The starting design is a nanobody modelled against the pyocin large subunit, a bacterial protein that may be represented here by a single domain. Every structure and outcome described below comes from computational prediction, and none has been measured.

Target sequence: MSLGYFLRVGDSTTCGGKILIGDPTLQWYGVFAAREGDMVSCGNYPGIFKVSGGVAATFDEGQALAGSLDSFSSCPCQAKFIPTILDSYSKD

Starting design: QVQLQESGGGLVQPGGSLRLSCAASGRILSYDAMSWFRQAPGKEREFVATAISAGGITFYADSVQGRFTVSRDNAKNTVYLQMNSLKPEDTAVYYCAIIRRSGSYDYDVYWGQGTQVTVSS

Residues are numbered sequentially along each chain, without an antibody numbering scheme. The nanobody meets the target with all three CDRs and part of its framework. Y31 in CDR1 and I52, A54 and I57 in CDR2 gather around target F32, while F59 in CDR2 lies across target V9, G10, K18, I19 and L20. CDR3 reaches from target L20 and I21 to the E36–M39 stretch and Q63. In the framework, F37, E44 and R45 meet the target's P46–I48 loop, F47 rests against target K18, L20 and S41, and D62 forms a salt bridge with target K18. This design is the current lead until a mutant scores above it. All substitutions are in the nanobody.

I57→Q, in CDR2, is predicted to be harmless, scoring about level with the current lead. Glutamine keeps the isoleucine's contacts with target V31 and F32 and adds a hydrogen bond to the backbone of target G30, while the nanobody's Y31 loses touch with target F32. The position appears to accept a polar side chain without gaining from it, and I57 stays.

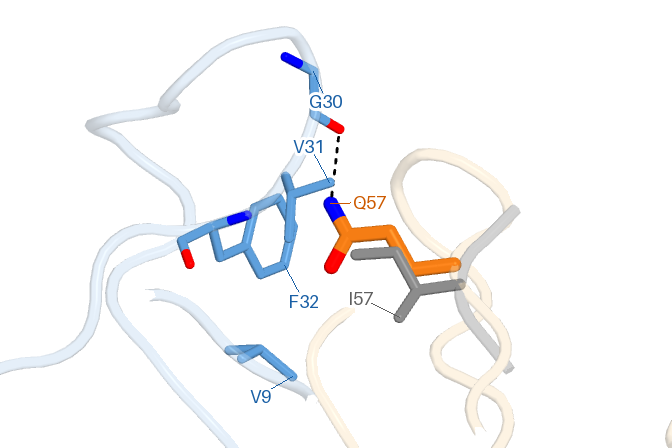
I57→Q beside target G30, V31 and F32, with the old side chain in gray, the new one in orange and target residues in blue. Each close-up shows one of several predicted models, with close polar atoms joined by dashes; a bond that most other predictions lack is treated as absent in the text.

Y31→K, in CDR1, makes no real difference to the score. Tyrosine lies against target P24 and F32, whereas lysine reaches only P24. The ring's contact with F32 therefore seems dispensable, but the lead is unchanged.

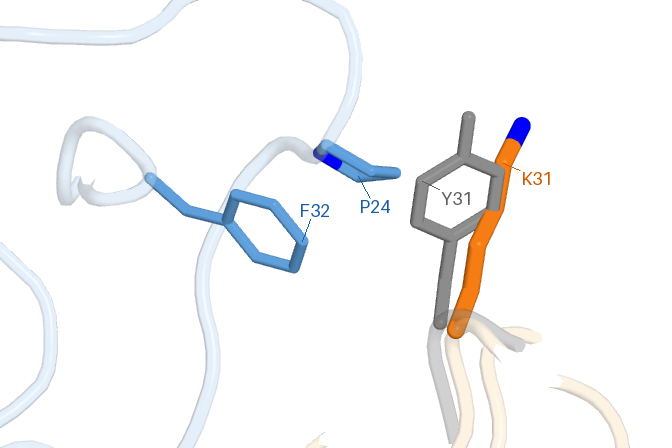
Y31→K beside target P24 and F32.

The double mutant F59→D with Y107→M scores below the current lead. It yields no reliable pose, so its contacts are unknown. Aspartate puts a charge where F59 covers a largely nonpolar patch, and methionine cannot reproduce the hydrogen bond from Y107, in CDR3, to target D38. Either could be responsible.

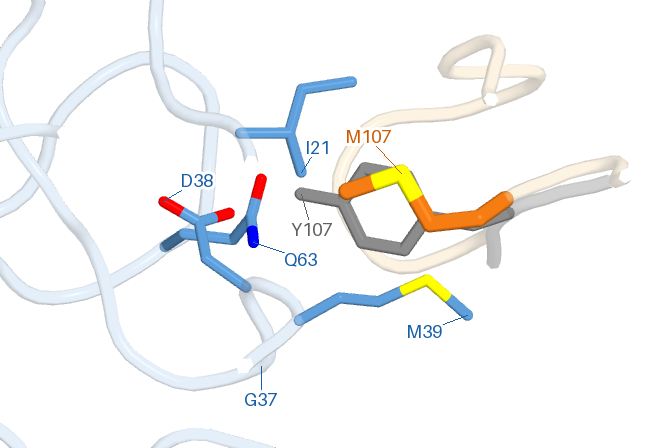
Y107→M, laid onto the earlier design's pose, near target I21, D38 and M39.

F59→Y together with I99→L is predicted to be harmful, and the model cannot place this mutant with confidence. Both changes are conservative: one adds a hydroxyl to the ring at 59, and the other moves the branch point of a CDR3 side chain touching target L20. At least one site may demand a close fit, though the pair cannot show which.

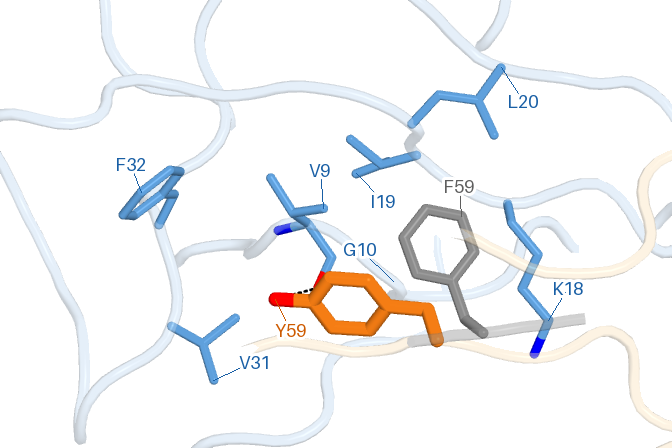
F59→Y with target V9, G10, K18, I19 and L20.

Combining Y31→V with I99→Y also scores below the lead, with no dependable pose. Valine shortens the side chain facing target P24 and F32, and tyrosine brings a bulky ring next to target L20. Since position 31 tolerates lysine, crowding at 99 is the likelier cause, but it is not tested alone.

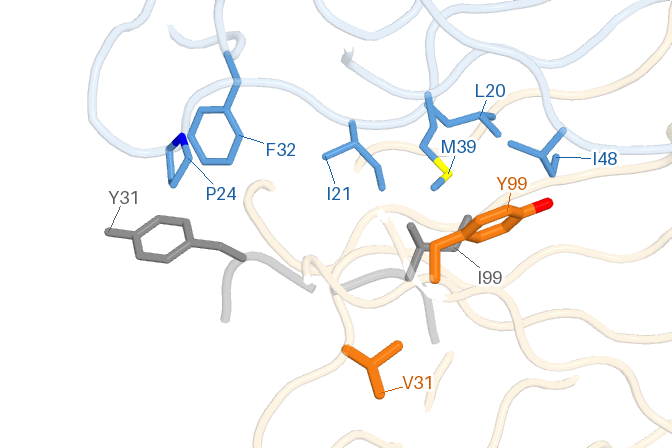
I99→Y and Y31→V near target L20, I21, P24 and F32.

Y31→L plus V109→R is predicted to be harmful. Leucine keeps position 31 hydrophobic, while arginine replaces a small CDR3 side chain against target M39 with a long, charged one. That charge may suit the methionine poorly, although the placement is too uncertain to check.

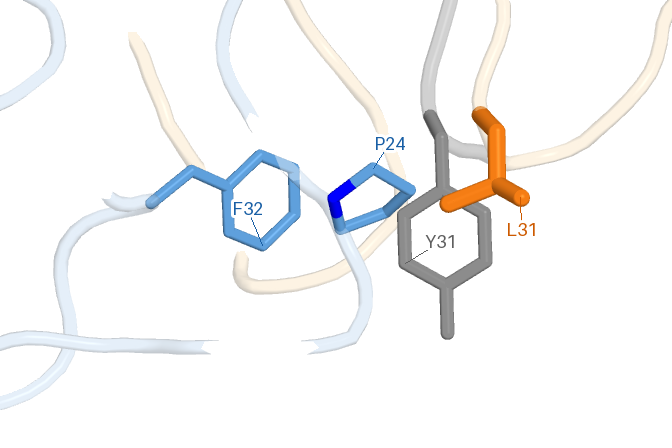
Y31→L next to target P24 and F32.

The mutant carrying F59→W and Y107→N falls below the current lead and has no well-defined position on the target. Tryptophan may be too large for the site that F59 fills. Asparagine is still polar, but probably too short to cover target I21, D38 and M39 as Y107 does. Their effects cannot be separated.

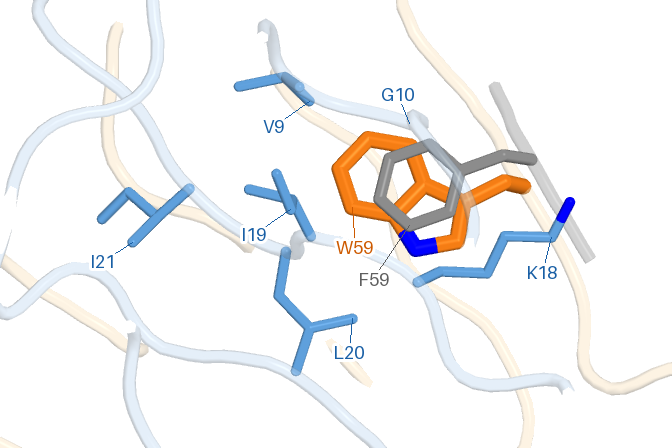
F59→W against target V9, G10 and K18–I21.

Y31→M alone is predicted to be harmless. Methionine touches target P24 and F32 just as tyrosine does, further evidence that this position needs no aromatic ring. With nothing gained, the substitution is not carried forward.

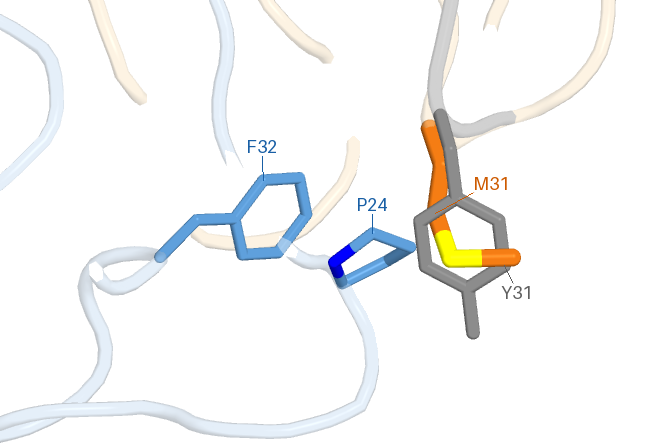
Y31→M beside target P24 and F32.

R100→Y with Y107→L, both in CDR3, scores below the lead, and the predicted pose becomes unreliable. R100 only grazes target I21, whereas Y107 has broad contact and a hydrogen bond to target D38 that leucine cannot make. Losing Y107 is the more obvious suspect, but the new ring at 100 could also disturb the loop.

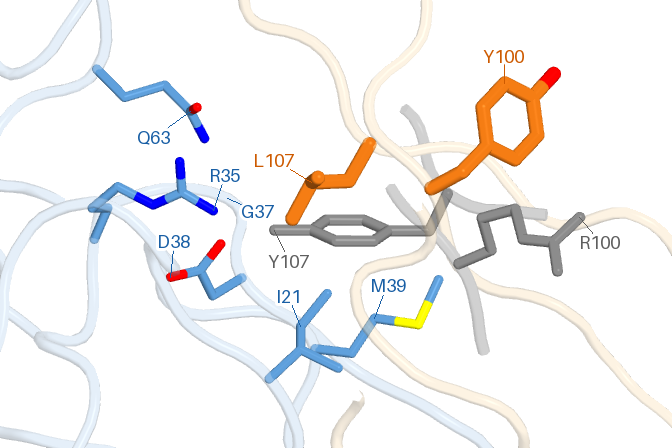
Y107→L and R100→Y near target I21, R35, D38 and M39.

I99→S paired with V109→L is predicted to be harmful, again without a trustworthy pose. Serine removes most of the hydrophobic surface that I99 offers target L20, and leucine changes the size and branching of the side chain beside target M39. Either might unsettle CDR3, since they sit at its two ends.

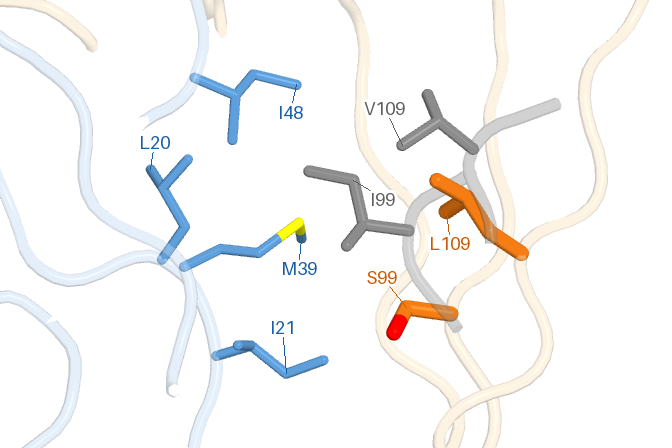
I99→S and V109→L near target L20, I21 and M39.

S104→P, in CDR3, scores far above the current lead and replaces it. Serine touches target Q63 and makes a backbone hydrogen bond with it, while proline gives these up and rests against target G62. Its neighbours gain: R101 now lies against target R35 and hydrogen-bonds to the backbone of target E61, and Y105 hydrogen-bonds to target E36. A larger, less polar residue at 104 may seat the whole loop better than serine does.

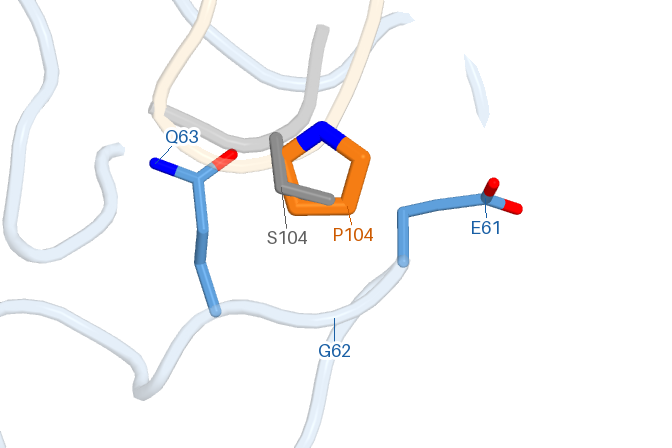
S104→P beside target E61, G62 and Q63.

Adding A54→L and V109→I is predicted to be helpful, and this mutant becomes the current lead. In CDR2, leucine keeps the alanine's contact with target F32 and offers that ring more hydrocarbon surface. In the proline-bearing design V109 has no steady contact, but the slightly longer isoleucine reaches target M39. Both plausibly improve hydrophobic packing, and neither can be credited alone.

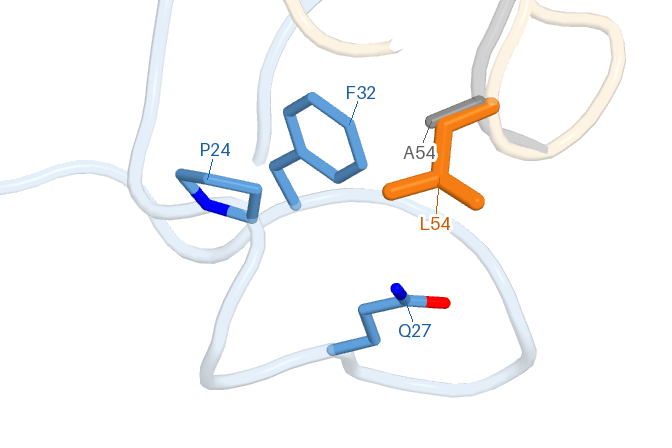
A54→L with target P24, Q27 and F32.

F59→S with Y107→W scores far below the current lead, and no convincing pose emerges. Serine strips the ring from the patch around target G10 and L20. Tryptophan remains aromatic, but is bulkier and lacks the hydroxyl of Y107, which in this lead hydrogen-bonds to target D38 and Q63. Both sites may suffer.

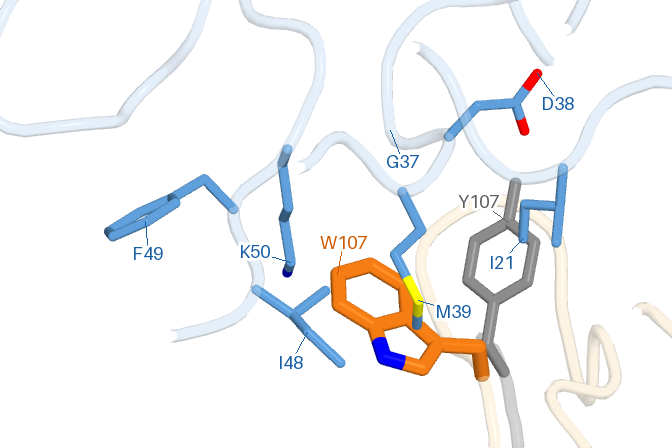
Y107→W near target I21, G37, D38 and M39.

F59→M on its own is predicted to be harmful. Methionine keeps contact with target G10 and L20 but loses V9, K18 and I19, and the nanobody's F47 also parts from target K18. This isolates position 59 and suggests that hydrophobicity is not enough there. A flat ring probably covers the target strands, including the exposed backbone at G10, better than a flexible chain can.

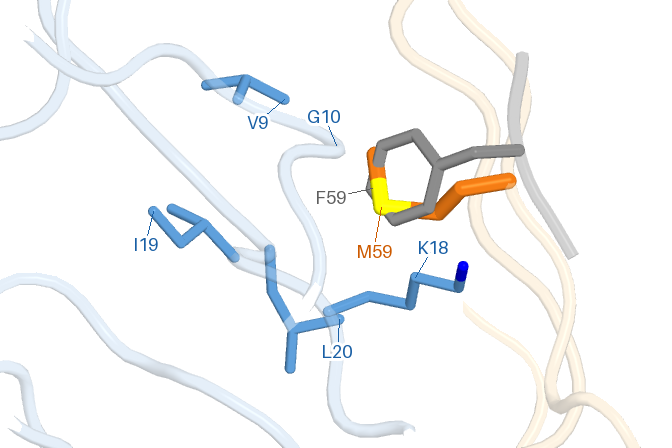
F59→M against target V9, G10, K18, I19 and L20.

F59→L combined with Y105→S lands far below the lead. Leucine retains only target G10, and the contact between framework F47 and target K18 again disappears. In CDR3, Y105 lies along target E36, G37 and Q63 and hydrogen-bonds to E36, whereas serine merely brushes Q63. A new backbone hydrogen bond from P104 to target R35 evidently does not make up for removing both rings.

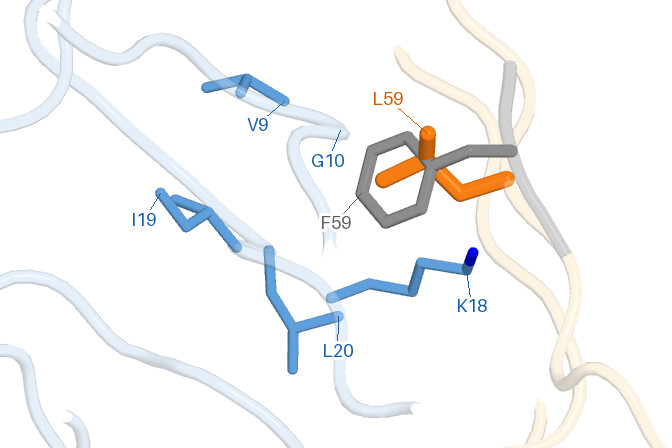
F59→L with target V9, G10, K18, I19 and L20.

F59→R and Y105→F together are predicted to be very harmful, leaving the pose unresolved. Arginine would bring a positive charge close to target K18, and phenylalanine lacks the hydroxyl for the hydrogen bond to target E36. The methionine result makes position 59 a likely contributor, so this says little about the hydroxyl itself.

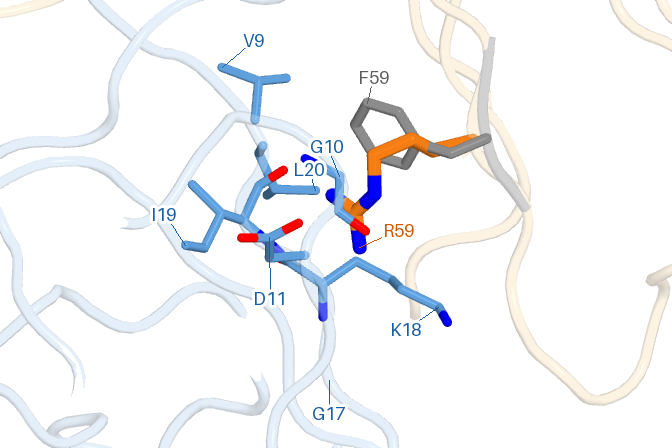
F59→R, laid onto the earlier design's pose, near target V9, G10, K18 and L20.

Y31→S with R101→Y scores above the current lead and takes its place. Serine still touches target P24 and F32. R101 forms a salt bridge with target E61 and hydrogen bonds to E61 and Q63, but it also presses its positive charge against target R35. Tyrosine gives up those bonds, lies against target P24 and R35, and hydrogen-bonds to R35, while the nanobody's Y105 gains a backbone hydrogen bond to target Q63. Relief of charge repulsion is a plausible explanation, though the smaller residue at 31 may also help.

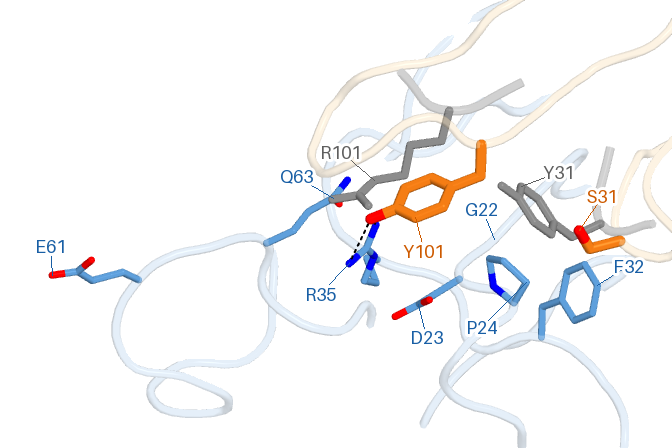
R101→Y and Y31→S near target P24, F32, R35, E61 and Q63.

P104→Y is predicted to be harmless, with about the same score as the lead. Proline touches target Q63 in this design, and tyrosine touches G62 instead. The nanobody's Y101 gains contact with target D23, but Y105 loses its hydrogen bond to target E36. Proline's rigidity thus seems not to be essential here, although P104 is retained.

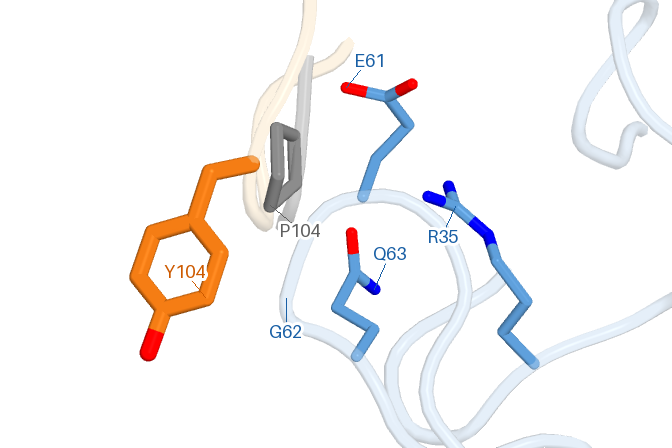
P104→Y beside target R35, E61, G62 and Q63.

S31→Y with F59→Q scores far below the current lead. The restored tyrosine touches target P24 and F32, as serine does. Glutamine keeps target G10 and hydrogen-bonds to the backbone of target I19, but loses V9, K18 and L20. Framework F47 also loses target K18, while the nanobody's A33 and I57 pick up target I21 and V9, respectively. The missing ring at 59 probably explains much of the drop, though the reversion at 31 may contribute.

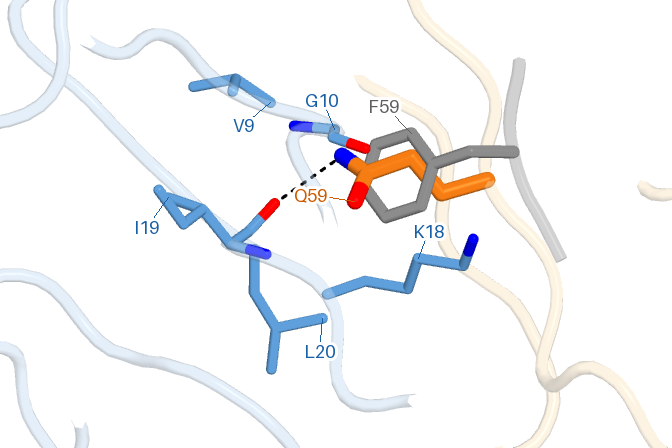
F59→Q against target V9, G10, K18, I19 and L20.

The best design overall carries Y31→S, A54→L, R101→Y, S104→P and V109→I. It scores far above the starting design, and its interface is predicted with confidence.

Final design: QVQLQESGGGLVQPGGSLRLSCAASGRILSSDAMSWFRQAPGKEREFVATAISLGGITFYADSVQGRFTVSRDNAKNTVYLQMNSLKPEDTAVYYCAIIRYSGPYDYDIYWGQGTQVTVSS

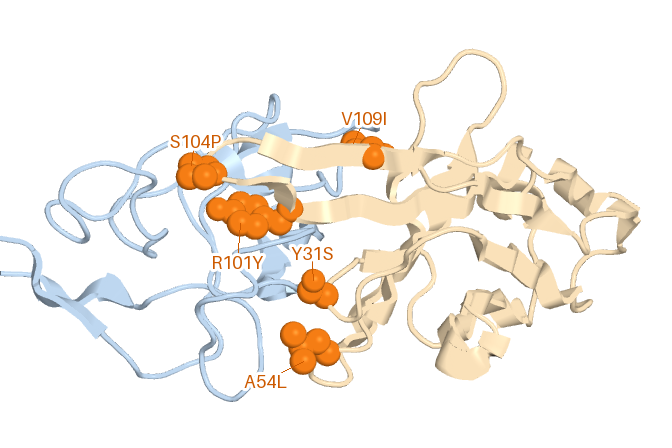
The whole final complex, with the target in pale blue, the nanobody in pale orange and the side chains that differ from the start as orange spheres.

Against this target, the predictions favor an interface carried by aromatic rings with hydrophobic support. The clearest preference is for phenylalanine at 59, over target V9, G10, K18 and L20: methionine alone scores lower, as does every pair that replaces it. They also favor keeping Y105 at target E36 and Y107 at target D38, where a ring and a hydrogen bond work together, and I99 near target L20 and I21, although these positions are changed only in pairs. Framework F37, F47 and D62 keep their contacts in the final design but are untested.

The largest predicted gain comes from proline in place of serine at 104, beside target G62 and Q63, and tyrosine later does about as well there. With shared credit, the predictions favor leucine at 54 against target F32, isoleucine at 109 against target M39, and a neutral tyrosine at 101 facing target R35, accompanied by serine at 31. Position 31 otherwise accepts varied side chains, and 57 tolerates glutamine. The things to avoid appear to be a positive charge beside target R35, charged or small polar residues on the hydrophobic patches at 59, 99 and 109, and giving up a well-seated ring for a single hydrogen bond.